The binder, a nanobody, covered a largely acidic surface of DNA ligase, where helices, a strand and loops placed glutamates and aspartates around a few aromatic side chains.

Target sequence: MTVTIVSVSMKTESGDDYLFTYDRVEGPEEFVELVEKDLGDELAYVYSFDLNVLYSRIEQYEFEDALRNRIAEMEDGE

Starting nanobody: QVQLVESGGGVVQPGRSLRLSCAASGFTRRASIMGWYRQAPGKQRELVASIRSRGGRTNYADSVKGRFTISRDNSKNTMYLQMNSLKPEDTAVYYCAKNVRYLDEEPITYWGQGTQVTVSS

A model of the two together, with the target as the first chain:
């Protein structure tokens, strides 16, 4: 039995790079929740990312769009 | 339209303190990185300190770590640099900067006009 695996690399304006791999990902919404849990406020400063999605019936662009939309929603919070 | 205005520079003796201010106006509320840069005569402009508009994470140049503190006042849209234990080597024009970068877009850095800090006996 195969399960969906999503790897994401992300670049921030401060020069930090992040690489996460998630297994047993049920869909784009869970993926974004996992990423935000790991990065917190840092997600707002991501300017570039690349994904690799394996063993999914859901197209990769759906994962990309979900993450892109979440990043675009994050505003100045202080 | 968009504007960064520095203030607080001056001439002080070594070991004393100054507080710089940078008032920002006309910008969108997109998460950004604001910072202080400095340029001494004959040298390249260098980052002194930066602070994120969301989350408040800060970074400092090694040469100022422990002596300078960057902070923000959200209600005034103003960034500060508290400079303690000033040394002659800190003498420079200090510039406020705001770096804005949206996903998959070119970064844009906005600069103030600068304020002179001179540390001399």
């Amino acid at each position: 039995m195969t399960v969906t695996i999503v790897s994401v690399s992300m670049k921030t304006e401060s020069g930090d790079d992040y690489l996460f791999t998630y297994d047993r990902v049920e869909g784009p919404e869970e993926f974004v929740e996992l990423v935000e849990k790991d990065l917190g406020d840092e997600l707002a400063y991501v300017y570039s990312f690349d994904l690799n999605v394996l063993y999914s019936r859901i197209e990769q662009y759906e994962f990309e769009d979900a993450l892109r939309n979440r990043i675009a929603e994050m505003e100045d919070g202080e | 339209q968009v504007q960064l205005v520095e203030s607080g520079g001056g001439v002080v003796q070594p070991g004393r303190s100054l507080r710089l201010s940078c008032a920002a106006s006309g910008f969108t509320r997109r998460a950004s990185i604001m910072g202080w840069y400095r340029q001494a005569p004959g040298k390249q402009r260098e980052l002194v300190a930066s602070i994120r508009s969301r989350g408040g994470r800060t970074n400092y140049a090694d040469s100022v770590k422990g002596r300078f503190t960057i902070s923000r006042d959200n209600s005034k849209n103003t960034m500060y640099l508290q400079m303690n234990s000033l040394k002659p080597e800190d003498t420079a024009v200090y510039y406020c900067a705001k770096n804005v970068r949206y996903l998959d877009e070119e970064p844009i850095t906005y600069w103030g006009q600068g304020t002179q800090v001179t540390v001399s006996s």

Nothing here was measured: the structures were predicted, and every binding outcome was inferred from them. Numbering runs sequentially along each chain, without an antibody scheme. All swaps were in the binder, each made on the running best, initially the starting nanobody.

## Trial 1: positions 29, 55, 101

The swaps were R to S at position 29, G to R at 55 and R to P at 101. R29 and R101 had formed salt bridges with target E75 and E13, respectively, while G55 grazed target D41. The variant came out behind in the prediction. It had no reliable pose, though losing two charge pairs may have contributed.

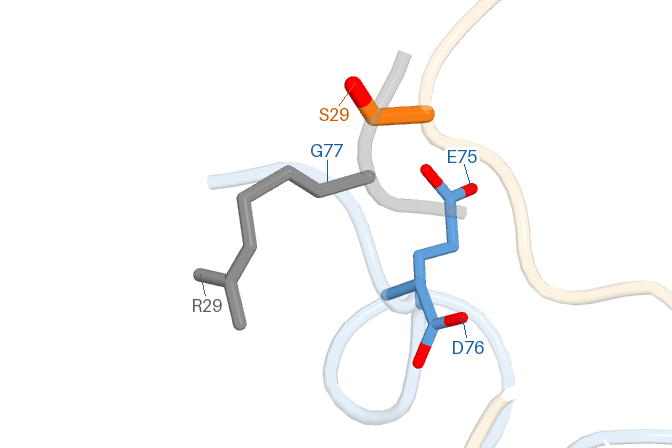
R to S at position 29 near target E75 and D76, with the old side chain gray, the new orange and target residues blue. The close-ups each come from a single predicted structure, whose polar contacts are dashed; only those that persist from model to model count as bonds in the text.

## Trial 2: position 52

Swapping R to I at position 52 replaced a residue that paired with target E42 and lay against target Y45. This was predicted to weaken binding. The new contacts were uncertain; perhaps short, branched isoleucine replaced neither interaction.

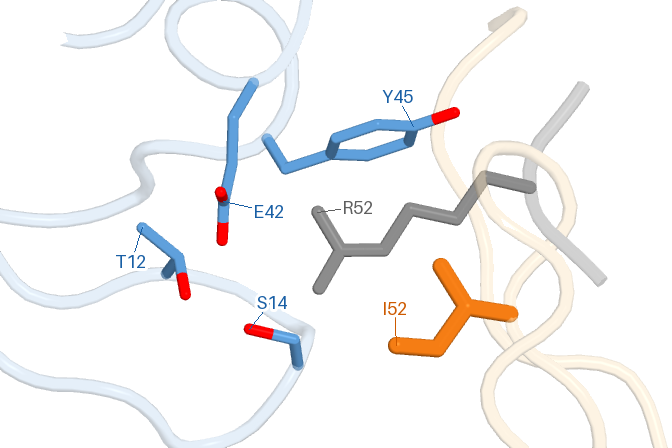
R to I at position 52, with target S14, E42 and Y45.

## Trial 3: positions 30, 53, 54

This trial combined R to L at position 30, S to W at 53 and R to K at 54. On the target, R30 had hydrogen-bonded to the A44 backbone, S53 touched Y45 and D76, and R54 paired with D41. Predicted binding was essentially unchanged, and the starting design stayed. No dependable structure explained why.

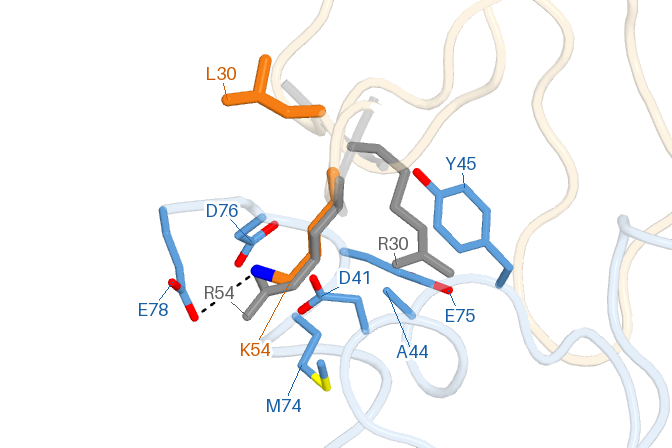
R to K at position 54 and R to L at 30, with target D41, A44 and Y45.

## Trial 4: positions 31, 52, 53

Next came A to S at position 31, R to W at 52 and S to T at 53. All three old residues had touched target Y45, and R52 also paired with target E42. The combination was computed to be strongly favorable and became the running best.

W52 lay against target S14, E42 and Y45. S31 hydrogen-bonded to the target backbone at M74 and E75, and T53 to target D76 and G77, although binder R101 lost its salt bridge. Broad aromatic packing and a better-secured target loop probably helped, but no swap was isolated.

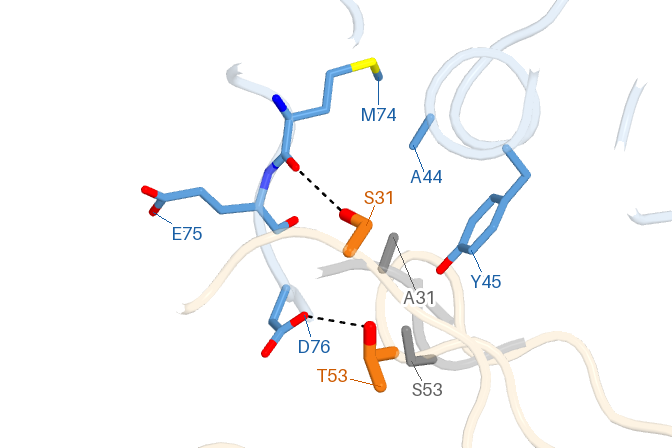
A to S at position 31 and S to T at 53, with target Y45, M74, E75 and D76.

## Trial 5: position 54

The swap was R to S at position 54. Arginine had paired with target D41, rested against target Y45 and M74, and hydrogen-bonded to the target's E75 backbone, despite the like charge of target R70 nearby. By the model, the variant was far less likely to bind. Its placement was unresolved, but serine was presumably too short to span those partners.

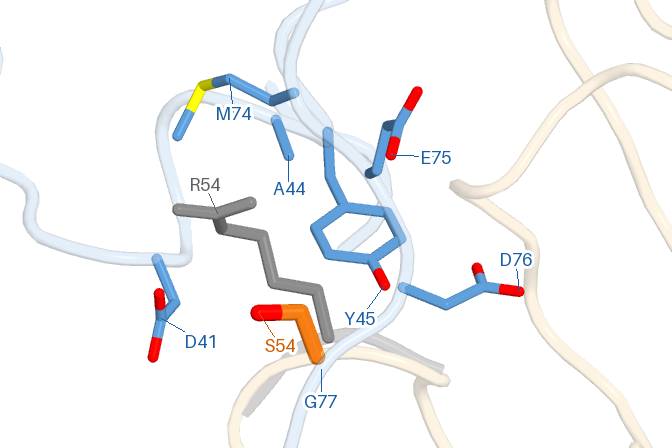
R to S at position 54, overlaid on the earlier pose, with target D41, Y45 and M74.

## Trial 6: position 99

Swapping N to R at position 99 changed a residue with no consistent target contact. It came out ahead in the prediction and was carried forward. R99 formed a salt bridge with target E13, and binder R101 regained its own. The longer, positive side chain apparently reached an acid that asparagine could not.

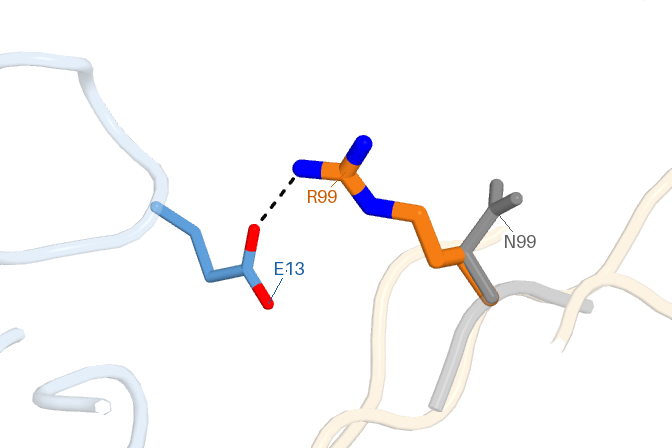
N to R at position 99, with target E13.

## Trial 7: position 54

Here R to Y at position 54 replaced the partner of target D41 with an aromatic ring. This was expected to hurt greatly. Tyrosine still packed against target D41, Y45 and M74, but the salt bridge disappeared, as did hydrogen bonds from binder R29, S31 and T53 to the target loop. Packing alone seemed insufficient here.

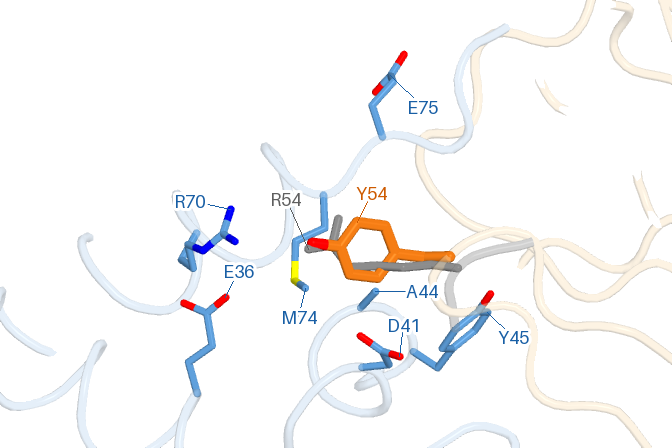
R to Y at position 54, with target D41, Y45 and M74.

## Trial 8: positions 29, 57, 103

The swaps were R to D at position 29, R to K at 57 and L to Y at 103. The arginines had paired with target E75 and E42, while L103 nestled among target V46, Y47, F49 and R68. Predicted binding weakened sharply. No trustworthy pose emerged; aspartate may have repelled the acidic loop, or tyrosine crowded its neighbors.

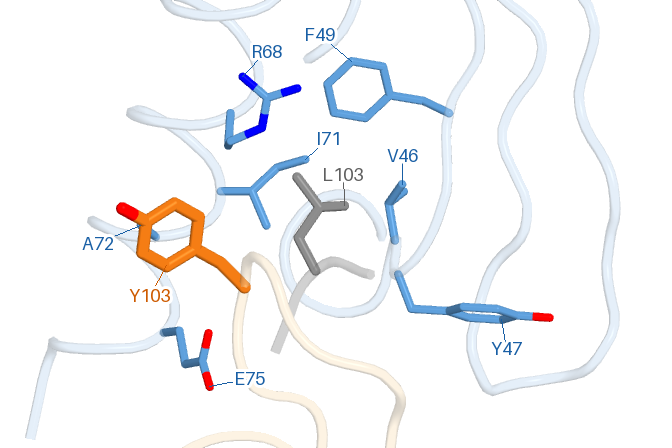
L to Y at position 103, with target V46, Y47, F49 and R68.

## Trial 9: positions 29, 52, 54

This trial joined R to G at position 29, W to Y at 52 and R to Y at 54. The old residues' target partners included E75, E42 and D41, respectively. The variant fell far behind in the prediction. Its contacts were uncertain, but tyrosine at 54, already unfavorable alone, could have accounted for the decline.

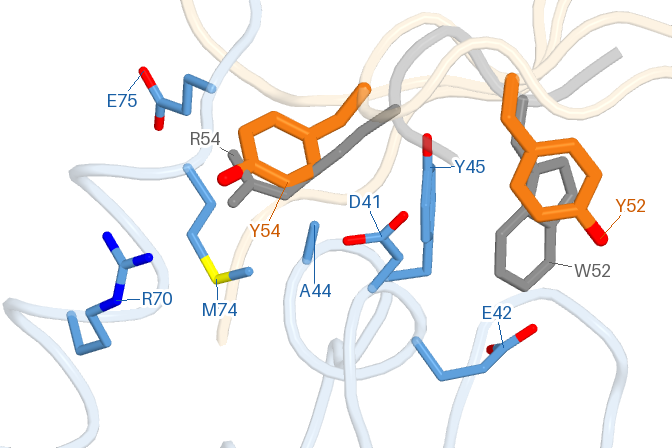
R to Y at position 54 and W to Y at 52, with target D41, E42 and Y45.

## Trial 10: position 57

Swapping R to Q at position 57 replaced a salt-bridge partner of target E42. The change was computed to be highly unfavorable. The model settled on no clear pose; a neutral amide probably could not substitute for the charge pair.

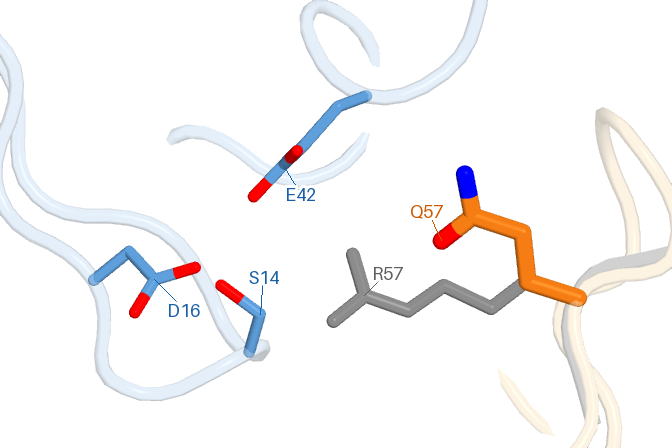
R to Q at position 57, overlaid on the earlier pose, with target S14, D16 and E42.

## Trial 11: positions 31, 56, 103

The swaps were S to A at position 31, G to K at 56 and L to V at 103. S31 had touched target Y45, M74 and E75, G56 had no steady partner, and L103 met target V46, Y47, F49 and R68. Together they were predicted to strengthen binding, giving a new running best.

A31 kept the backbone bond to target M74, K56 only brushed target E78, and V103 contacted target Y47, F49 and I71. Binder R30 and Y102 reached target A72, and binder D104 paired with target R68. Smaller valine may have allowed a closer fit, though it was not tested alone.

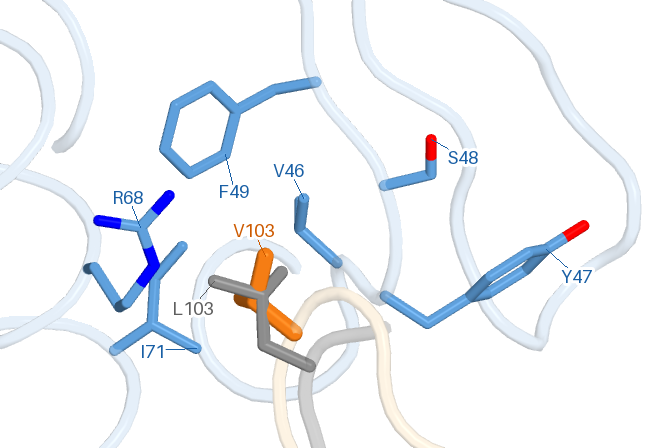
L to V at position 103, with target Y47, F49 and I71.

## Trial 12: positions 31, 32, 103

Next were A to P at position 31, S to R at 32 and V to L at 103. The A31 and S32 backbones had bonded to target M74 and Y45, while V103 touched target Y47, F49 and I71. The set was expected to hurt substantially. R32 paired with target D76, but both backbone bonds vanished, along with binder R101's salt bridge. Proline's lack of an amide hydrogen was one plausible cause.

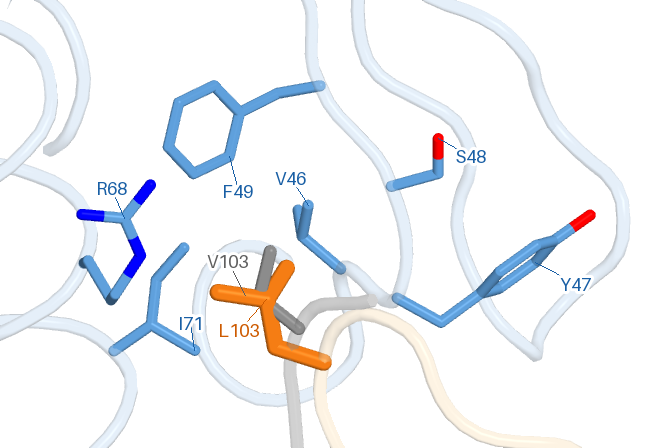
V to L at position 103, with target V46, Y47, F49 and R68.

## Trial 13: positions 30, 103, 104

This variant carried R to F at position 30, V to Y at 103 and D to S at 104. On the target, R30 had bonded to the A44 and I71 backbones, V103 lay against Y47 and F49, and D104 paired with R68. Binding became much less likely, by the model. Without a reliable pose, lost polar contacts and aromatic crowding remained guesses.

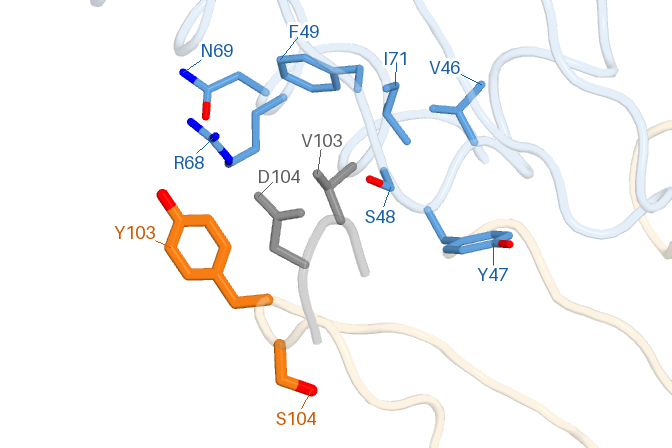
V to Y at position 103 and D to S at 104, overlaid on the earlier pose, with target Y47, F49 and R68.

## Trial 14: positions 30, 32, 33

The swaps, all in CDR1, were R to N at position 30, S to R at 32 and I to F at 33. R30 had contacted target A44, I71 and A72, S32 target Y45, and I33 target E13 and Y45. The computed effect was strongly unfavorable. The geometry was unresolved, though added bulk near target Y45 may have displaced the binder's loop.

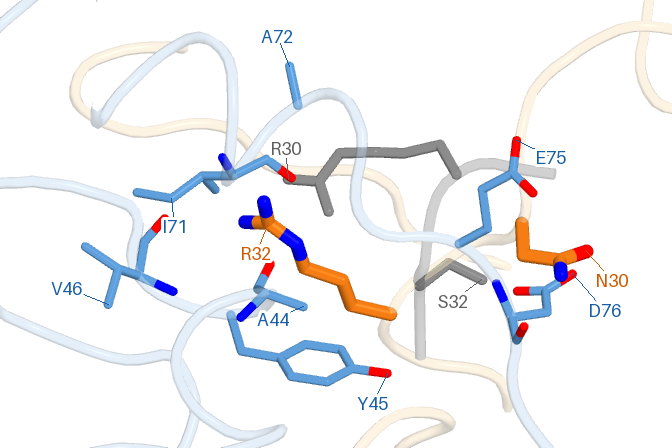
R to N at position 30 and S to R at 32, overlaid on the earlier pose, with target A44, Y45 and I71.

## Trial 15: positions 54, 56, 103

Here R to Y at position 54 accompanied K to G at 56 and V to L at 103. R54 had paired with target D41, K56 skimmed target E78, and V103 reached target I71. The design came out far behind in the prediction. Y54 packed without a salt bridge, L103 no longer met target I71, and binder A31 and S32 lost backbone bonds. The resemblance to trial 7 suggested that tyrosine contributed.

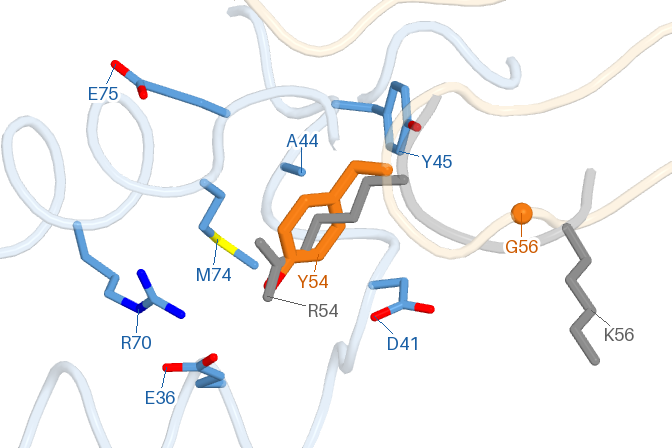
R to Y at position 54 and K to G at 56, with target D41, Y45 and M74.

## Trial 16: positions 29, 52, 54

The swaps were R to S at position 29, W to R at 52 and R to Y at 54. The arginines had paired with target E75 and D41, while W52 covered target E13, S14, E42 and Y45. Binding was predicted to weaken greatly. S29 hydrogen-bonded to target E75 and R52 paired with target E42, apparently too little to offset the lost salt bridges and tryptophan packing.

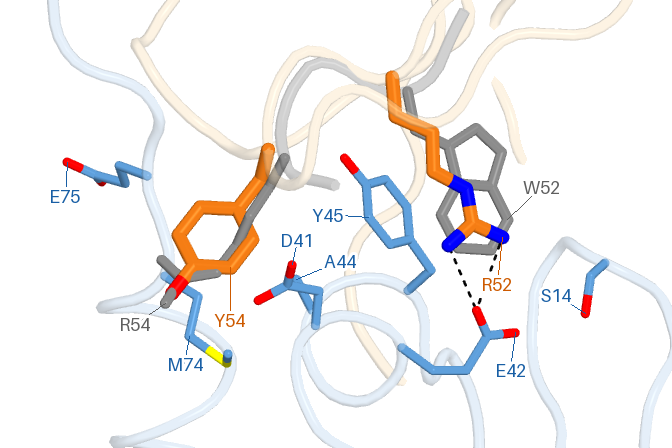
R to Y at position 54 and W to R at 52, with target D41, E42 and Y45.

## Trial 17: position 104

Swapping D to K at position 104 reversed the charge of a residue that paired with target R68 and shared a backbone bond with target Y47. This was expected to hurt severely. No pose was dependable, but repulsion between lysine and target R68 was a likely reason.

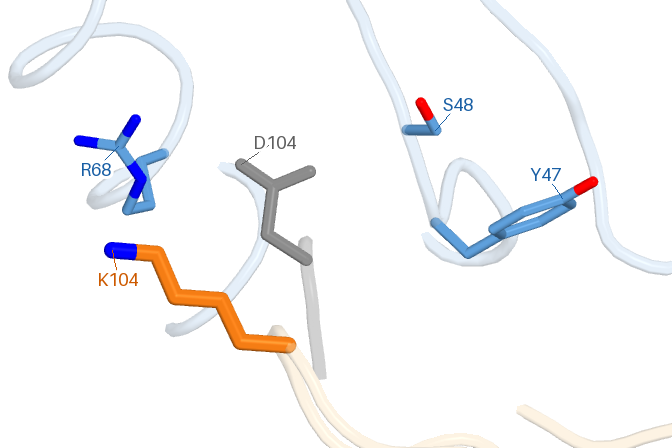
D to K at position 104, with target Y47, S48 and R68.

## The overall best and the target's preferences

The design from trial 11 finished far ahead of the start in the prediction, with a confidently modelled interface. It differed from the start by W52, T53, K56, R99 and V103.

Final nanobody: QVQLVESGGGVVQPGRSLRLSCAASGFTRRASIMGWYRQAPGKQRELVASIWTRGKRTNYADSVKGRFTISRDNSKNTMYLQMNSLKPEDTAVYYCAKRVRYVDEEPITYWGQGTQVTVSS

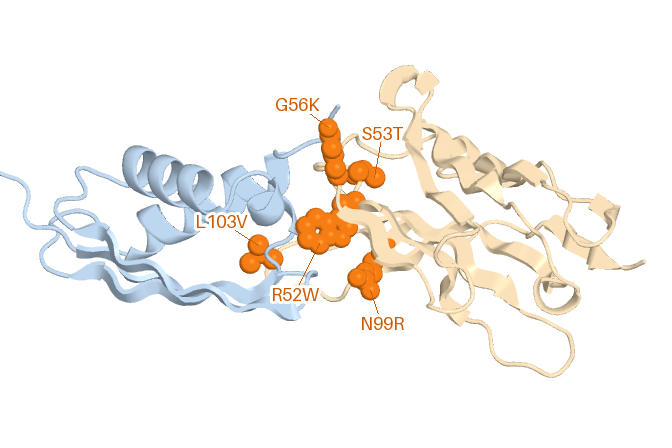
The final complex, with the target pale blue, the binder pale orange and side chains differing from the start as orange spheres.

The predictions favored charges matched to local partners: binder R54, R57 and R99 facing target D41, E42 and E13, and binder D104 facing target R68. Single swaps supported each. Less directly, they favored broad tryptophan at 52 against target Y45, hydrogen-bonding threonine at 53, a small residue at 31, compact valine at 103, and keeping the arginines at 29, 30 and 101.

They disfavored serine or tyrosine at binder position 54, glutamine at 57, isoleucine at 52 and lysine at 104. Proline at 31, arginine at 32 and tyrosine at 103 also looked risky, although they were tried only alongside other swaps.